# Mutating an antibody Fv against an SGF29 C-terminal domain-containing protein

The target is an SGF29 C-terminal domain-containing protein from Mucoromycotina.

Target sequence: MLQPRNVIAVHEADEIHGAEISVGNDVLALYPGTTCFYKATVITPPSKNKDTNYLSSYKVQFEDDNDQVKYVLARNVLEVPKPK

Starting Fv, numbered sequentially along each chain: VH: QVQLTESGPGLVAPSQSLSITCTVSGFSLSDYRVHWVRQPPGKGLEWLVVILSKGFERYNSALKSRLSISKDNSKSQVFLKMNSLQTDDTAMYYCARGNVMDYWGQGTTLTVSS VL: DIELTQSPATLSVTPGDSVSLSCRASQSVDQVLHWYQQKSHESPRLLIKYADTLESGIPSRFSGSGSGTDFTLSINSVETEDFGMYFCQQSLYSQRTFGGGTKLEIK

Folding the sequences together gives this model.
């Protein structure tokens, strides 16, 4: 069962663009077509994304959705707080 | 500081069961998936099973009938069981952390021999 | 299951040579392919994640490329510590699979 997060951390677009999350890092990403955030891993950050159909987007792999790969707008991708 | 350490019986007779433990430190099992991977002597790597951070399990389909995985988050331990051992189950058994397996244990050798 | 076919099975080289190792998938794995090094009597070590991203602490002479079904690990100017086994591994599908490996050995 996925653990949804109903709060979307919406920031100004330039704030989001200035803090790119590196490949292989865990994130919370808004699952396309929903209002819920789910754990995923970054495959491609926006600066390296060559697919013009998904501008300003991360390519991510969702953990709990059978490892499905999807594009998520950068403003809808959040860093996971690191455990101590 | 991230460490994984496998422990198991070393030598087991054919038709018996394997029970091995992966003890982890430097991270929480509630945050990371853990895989089991084996390597027969002089051969390649074979993925066996993973337990996800939330406890879901994914098995190598060819071995699923003989495998089970479980964990105890409070003890930082992941457990592998394999039934009906045969001599070709002789291998080094590793546990590894994460989707991309960035940390591996040192491995524990299982020999299946009468 | 996704088969990963590595070639060549063995690659004999002199230190200083530049080499490329191939991994071909039986169907697309997107970019979700990783490379590991295993030296004699050691555990595997992650080198490259997601086809082309170097893991922290891995020397820059290692690089990866490809997507879909055709992937390459390149080593620019092989050093003596690079000899050993190299495995590719896909994690797009829940049935994780490894390639059969390429042995890099001194000529």
């Amino acid at each position: 069962m996925l653990q949804p997060r109903n709060v979307i951390a919406v920031h100004e677009a330039d704030e989001i663009h200035g803090a790119e999350i590196s490949v292989g890092n865990d994130v919370l990403a808004l699952y396309p077509g929903t209002t819920c955030f789910y754990k995923a891993t970054v495959i491609t950050p926006p600066s390296k994304n060559k697919d013009t159909n998904y501008l300003s987007s991360y390519k991510v792999q969702f953990e709990d959705d059978n490892d499905q790969v999807k594009y998520v707008l950068a403003r809808n991708v959040l860093e996971v707080p690191k455990p101590k | 500081q991230v460490q994984l350490t496998e422990s198991g019986p070393g030598l087991v007779a054919p038709s018996q069961s394997l029970s091995i433990t992966c003890t982890v430190s430097g991270f929480s099992l509630s945050d990371y998936r853990v895989h089991w991977v084996r390597q027969p002597p002089g051969k390649g790597l074979e993925w066996l099973v993973v337990i996800l951070s939330k406890g879901f399990e994914r098995y190598n389909s060819a071995l699923k009938s003989r495998l089970s995985i479980s964990k105890d988050n409070s003890k930082s331990q992941v457990f592998l069981k394999m039934n009906s051992l045969q001599t070709d189950d002789t291998a080094m058994y590793y546990c590894a952390r994460g989707n991309v397996m960035d940390y591996w244990g040192q491995g524990t050798t299982l020999t299946v021999s009468s | 299951d996704i088969e990963l076919t590595q070639s060549p099975a063995t690659l004999s080289v002199t230190p200083g040579d530049s080499v490329s190792l191939s991994c071909r998938a039986s169907q697309s794995v997107d970019q979700v392919l990783h490379w590991y090094q295993q030296k004699s009597h050691e555990s595997p070590r992650l080198l490259i994640k997601y086809a082309d991203t170097l893991e922290s602490g891995i020397p820059s002479r290692f690089s990866g490329s490809g997507s879909g079904t055709d992937f390459t690990l390149s080593i620019n100017s092989v050093e003596t510590e690079d000899f050993g086994m190299y495995f590719c591994q896909q994690s797009l599908y829940s049935q994780r699979t490894f390639g059969g490996g390429t042995k890099l050995e001194i000529k």

Every structure and outcome below is a computed prediction, and none rests on a binding measurement.

## The light-chain loops

Round 1 changes L to A at position 92 of the light chain, in CDR-L3, and is predicted to be neutral. The leucine only grazes target Q61, D67 and V69, and alanine still brushes Q61 and D67, so the larger side chain seems to add little. The starting design remains the current lead.

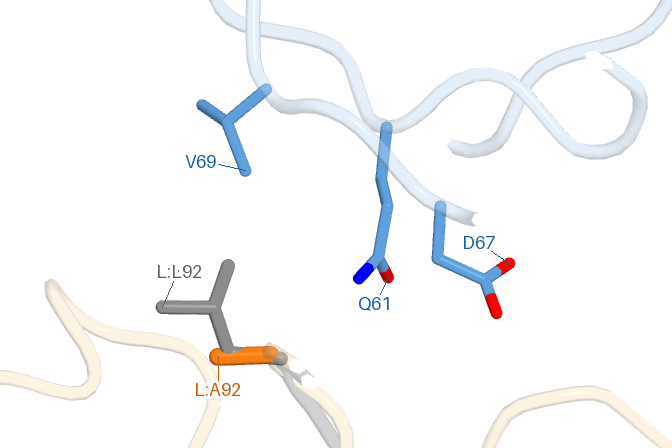
Light-chain L to A at position 92 beside target Q61, D67 and V69, with the old side chain gray, the new one orange and target residues blue. Only one of the repeated predictions is pictured each time, with dashes for its possible hydrogen bonds; only those that persist from model to model count as bonds in the text.

In round 2, Y to E at position 50 of the light chain, in CDR-L2, is predicted to destabilize the complex severely. The tyrosine rests against target V23, T41 and I43, whereas the glutamate variant cannot be placed reliably. A carboxylate probably pays heavily for giving up water on this mostly nonpolar patch.

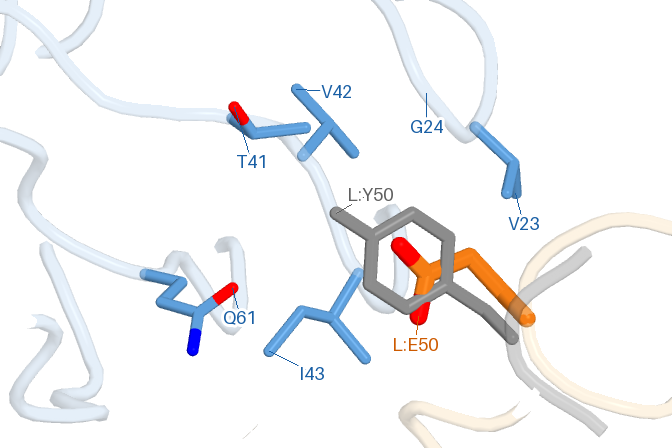
Light-chain Y to E at position 50, with target V23, G24, T41, V42, I43 and Q61.

Round 3 tests V to F at position 32 of the light chain, in CDR-L1, and comes out far behind in the prediction. The valine makes slight contact with target I43, Q61 and V69. Phenylalanine yields no dependable binding mode, which suggests that the space cannot take a ring.

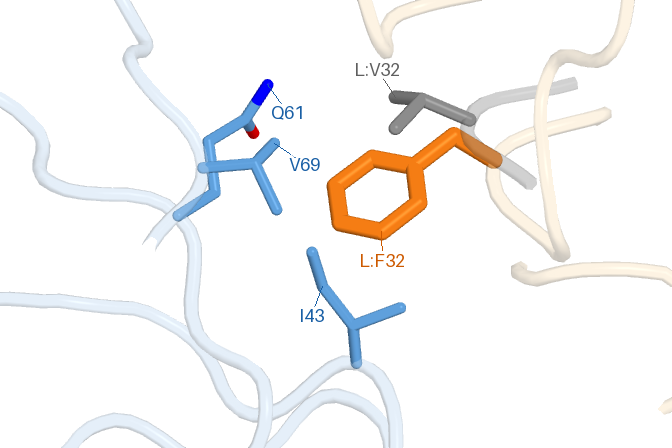
Light-chain V to F at position 32, with target I43, Q61 and V69.

With D to G at position 30 of the light chain, round 4 ranks lower. This CDR-L1 aspartate forms a salt bridge with target K59, and the glycine variant has no well-defined placement. Losing the charge pair is a likely cause, though glycine may also loosen the loop.

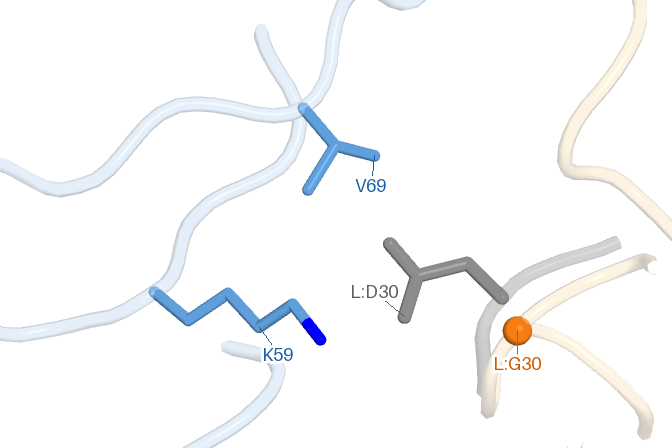
Light-chain D to G at position 30, with target K59 and V69.

Round 5 introduces S to D at position 91 of the light chain, in CDR-L3, and is predicted to be strongly deleterious. The serine hydrogen bonds to target Q61 through the backbone. Aspartate could in principle keep such a bond, yet its complex is too uncertain to read, perhaps because the added bulk and charge disturb the loop. The starting design is still the current lead.

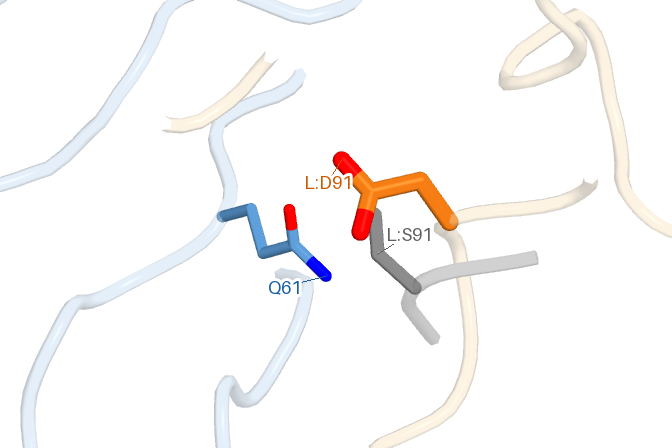
Light-chain S to D at position 91, with target Q61.

## Heavy-chain CDR-H1 and CDR-H3

Round 6, R to H at position 33 of the heavy chain, gives a design that is much less likely to bind, by the model. The CDR-H1 arginine pairs with target D67 in a salt bridge, and with histidine no convincing arrangement emerges. Being shorter and mostly uncharged at neutral pH, histidine presumably cannot serve this acidic site. The mutation is dropped.

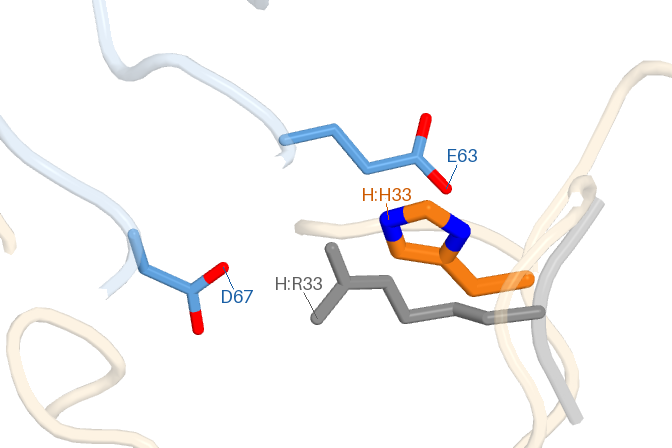
Heavy-chain R to H at position 33, with target E63 and D67.

In round 7, N to H at position 99 of the heavy chain, in CDR-H3, ranks level with the current lead. Both side chains hydrogen bond to target Q61, but the Fv shifts. Heavy-chain S53 switches its hydrogen bond from target E63 to D64, and heavy-chain D31 loses its backbone bond to target K39. Light-chain Q31 moves from target I43 to V23, while light-chain D30 settles against I43. These exchanges appear to cancel, and the asparagine stays.

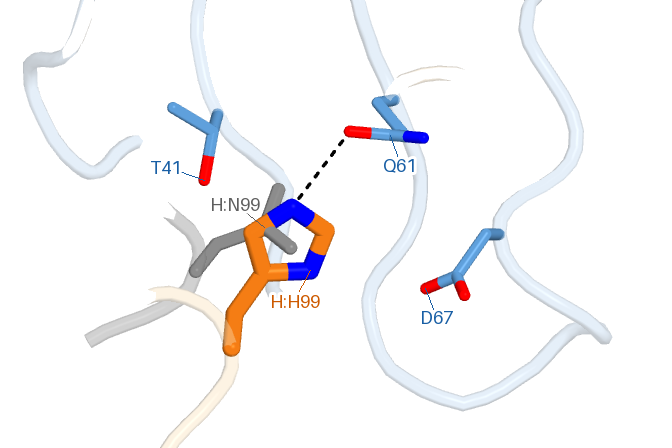
Heavy-chain N to H at position 99, with target T41, Q61 and D67.

## Light-chain CDR-L2 and CDR-L3

Round 8 makes Y to I at position 50 of the light chain and is predicted to stabilize the complex. Isoleucine keeps the tyrosine's packing against target V23 and I43 but gives up T41. Heavy-chain N99 now hydrogen bonds to that threonine, and heavy-chain R33 gains packing and a salt bridge with target E63, although light-chain Q31 no longer lies against I43. Set beside the glutamate result, this suggests that the patch wants nonpolar character, and that a compact side chain lets the heavy chain seat better. This design becomes the current lead.

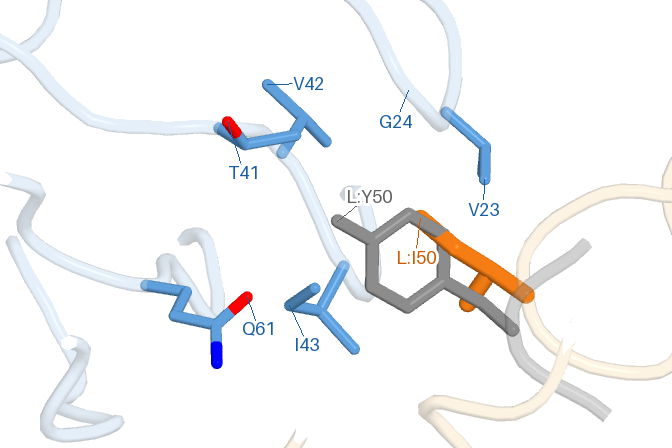
Light-chain Y to I at position 50, with target V23, G24, T41, V42, I43 and Q61.

In round 9, S to D at position 94 of the light chain comes out behind in the prediction. The CDR-L3 serine just reaches target D67, so aspartate puts one negative charge close to another. Repulsion is the likely cost, and the serine is retained.

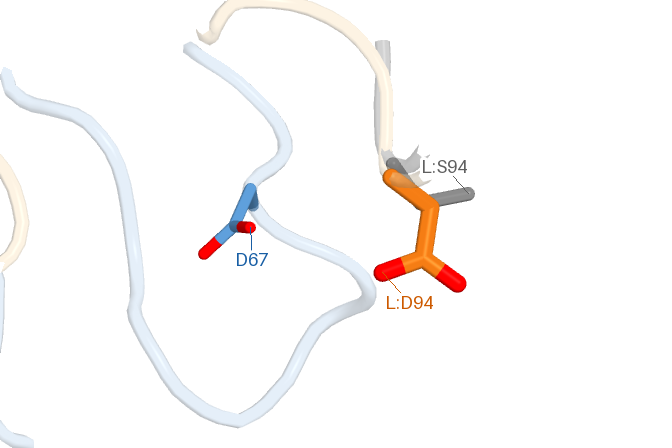
Light-chain S to D at position 94, with target D67.

Round 10 applies L to A at position 92 of the light chain to the current lead, and the design ranks higher. As in round 1, the faint contact with target V69 goes while those with Q61 and D67 remain. This time, however, light-chain V32 comes to pack against Q61. The same mutation was neutral alongside light-chain Y50, so the room it frees seems useful only with I50 in place. The current lead now carries both mutations.

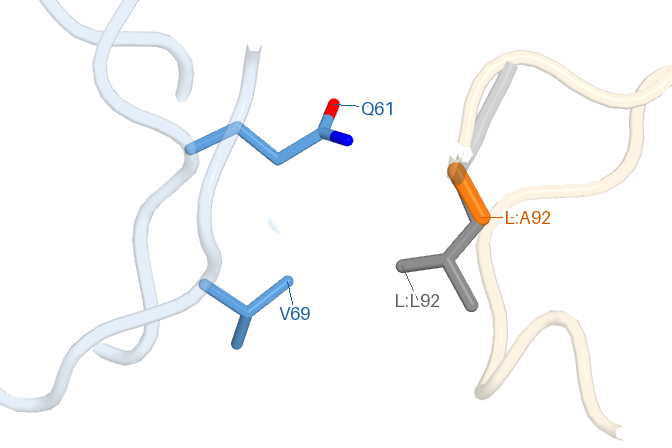
Light-chain L to A at position 92, with target Q61 and V69.

## Heavy-chain CDR-H1 and CDR-H2

Round 11 tries Y to F at position 32 of the heavy chain, in CDR-H1, and is predicted to be neutral. Tyrosine skims target D26, K39 and P83, and phenylalanine stays in light contact with D26 and K39. The hydroxyl apparently contributes little, and the current lead is unchanged.

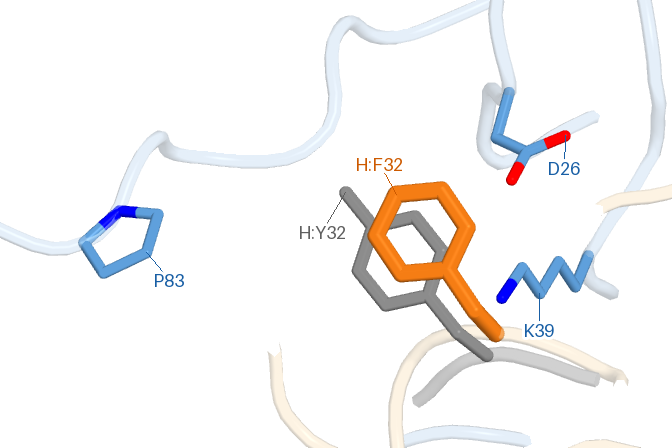
Heavy-chain Y to F at position 32, with target D26, K39 and P83.

For round 12, R to E at position 58 of the heavy chain, in CDR-H2, is predicted to destabilize the complex markedly. Arginine hydrogen bonds to target N66, while glutamate finds no lasting partner. Also lost are the heavy-chain S53 hydrogen bond to target K39, the heavy-chain K54 salt bridge with target D64, and the packing of light-chain V32 against target Q61. Reversing the charge near the target's acidic E63 to D67 stretch plausibly unsettles the wider interface. The arginine is kept.

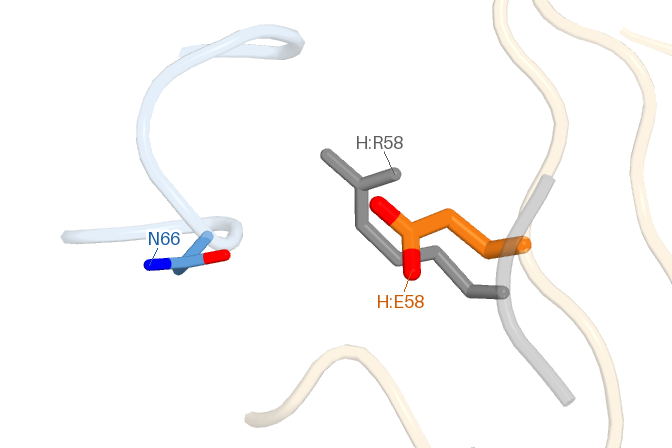
Heavy-chain R to E at position 58, with target N66.

Round 13, D to E at position 31 of the heavy chain, comes out even in the prediction. Either residue bonds to target K39 through the backbone, which may explain why side-chain length matters little at this CDR-H1 position. The aspartate remains.

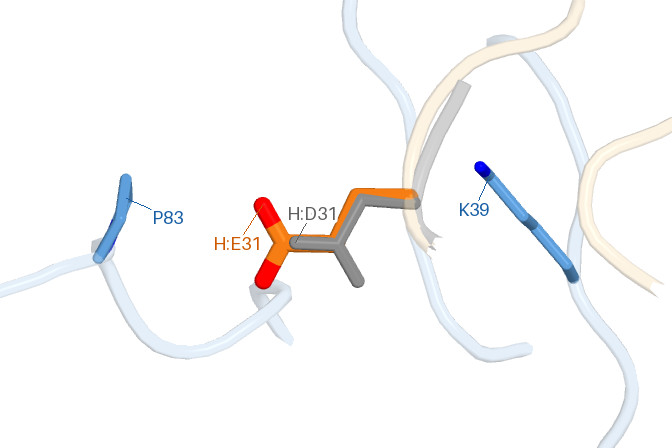
Heavy-chain D to E at position 31, with target K39 and P83.

In round 14, L to V at position 52 of the heavy chain, in CDR-H2, ranks far lower and is not carried forward. Valine packs against target E63 just as leucine does, and the visible loss lies elsewhere, between light-chain V32 and target Q61. A shorter, beta-branched residue might alter how the loop sits, but the contacts do not account for so large a drop.

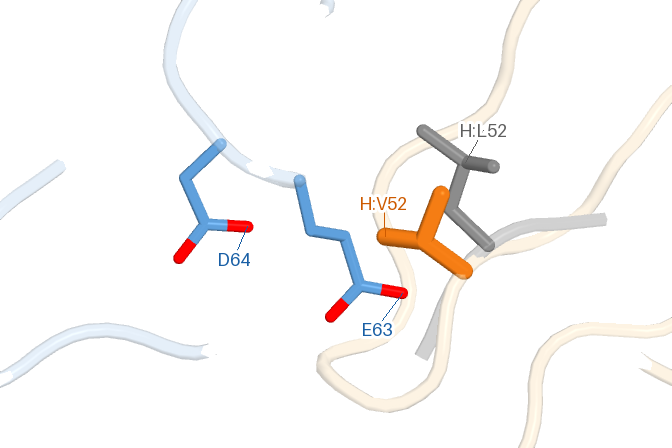
Heavy-chain L to V at position 52, with target E63 and D64.

Round 15 brings Y to K at position 32 of the heavy chain and is predicted to be beneficial. In place of the tyrosine's glancing contacts with target D26, K39 and P83, lysine forms a salt bridge with D26. Since phenylalanine made no difference here, the gain probably comes from a flexible, positive side chain reaching a carboxylate that neither ring engages well. The lysine joins the current lead.

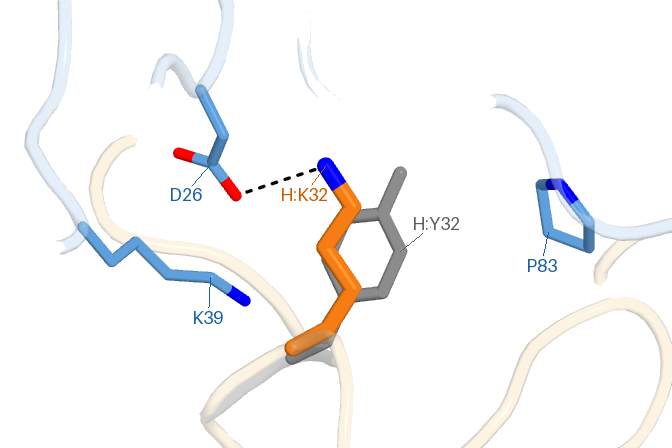
Heavy-chain Y to K at position 32, with target D26, K39 and P83.

With K to A at position 54 of the heavy chain, in CDR-H2, round 16 is about as likely to bind as the current lead, by the model. The lysine's salt bridge with target D64 gives way to marginal contact with target R5 and D64, and light-chain V32 stops packing against target I43. The contacts leave unexplained why this costs so little, although solvent-exposed salt bridges are often weak. The lysine is retained.

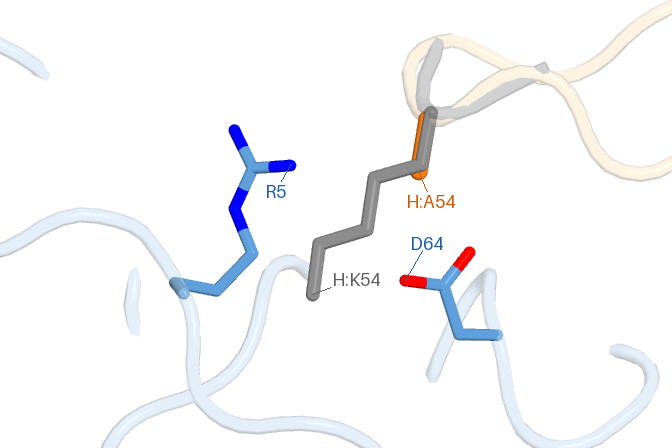
Heavy-chain K to A at position 54, with target R5 and D64 and the old binder laid onto the new pose.

## The whole interface

The best design is that of round 15, combining Y to I at position 50 and L to A at position 92 of the light chain with Y to K at position 32 of the heavy chain. It ranks far higher than the starting design, and its interface is predicted with confidence.

Final Fv: VH: QVQLTESGPGLVAPSQSLSITCTVSGFSLSDKRVHWVRQPPGKGLEWLVVILSKGFERYNSALKSRLSISKDNSKSQVFLKMNSLQTDDTAMYYCARGNVMDYWGQGTTLTVSS VL: DIELTQSPATLSVTPGDSVSLSCRASQSVDQVLHWYQQKSHESPRLLIKIADTLESGIPSRFSGSGSGTDFTLSINSVETEDFGMYFCQQSAYSQRTFGGGTKLEIK

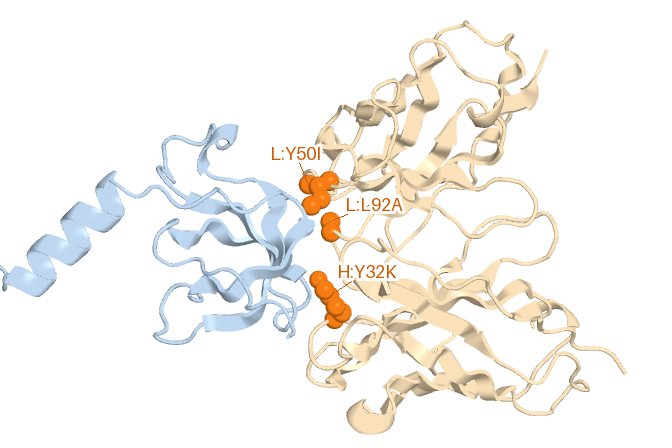
The whole final complex, with the target pale blue, the binder pale orange and side chains that differ from the start as orange spheres.

The predictions favor positive side chains opposite the target's acidic residues. Heavy-chain K32 meets target D26, heavy-chain R33 bridges target E63 and D67, and light-chain R96, never varied, also pairs with D67. Nearby, they favor heavy-chain R58 at target N66 and leucine over valine at heavy-chain position 52. The heavy-chain K54 bridge to target D64 appears dispensable.

Along the target's strands and the adjoining V23, they favor compact nonpolar residues: light-chain I50 on target V23 and I43, and light-chain V32 on target I43 and Q61, helped by a small A92 once I50 is present. Polar partners complete the surface, with light-chain D30 at target K59, and light-chain S91 and heavy-chain N99 at target Q61. Histidine is tolerated at heavy-chain position 99, as is glutamate at heavy-chain position 31.

The predictions argue against acidic residues at light-chain positions 50, 91 and 94 or heavy-chain position 58, against a bulky ring at light-chain position 32, and against giving up the charges of light-chain D30 and heavy-chain R33.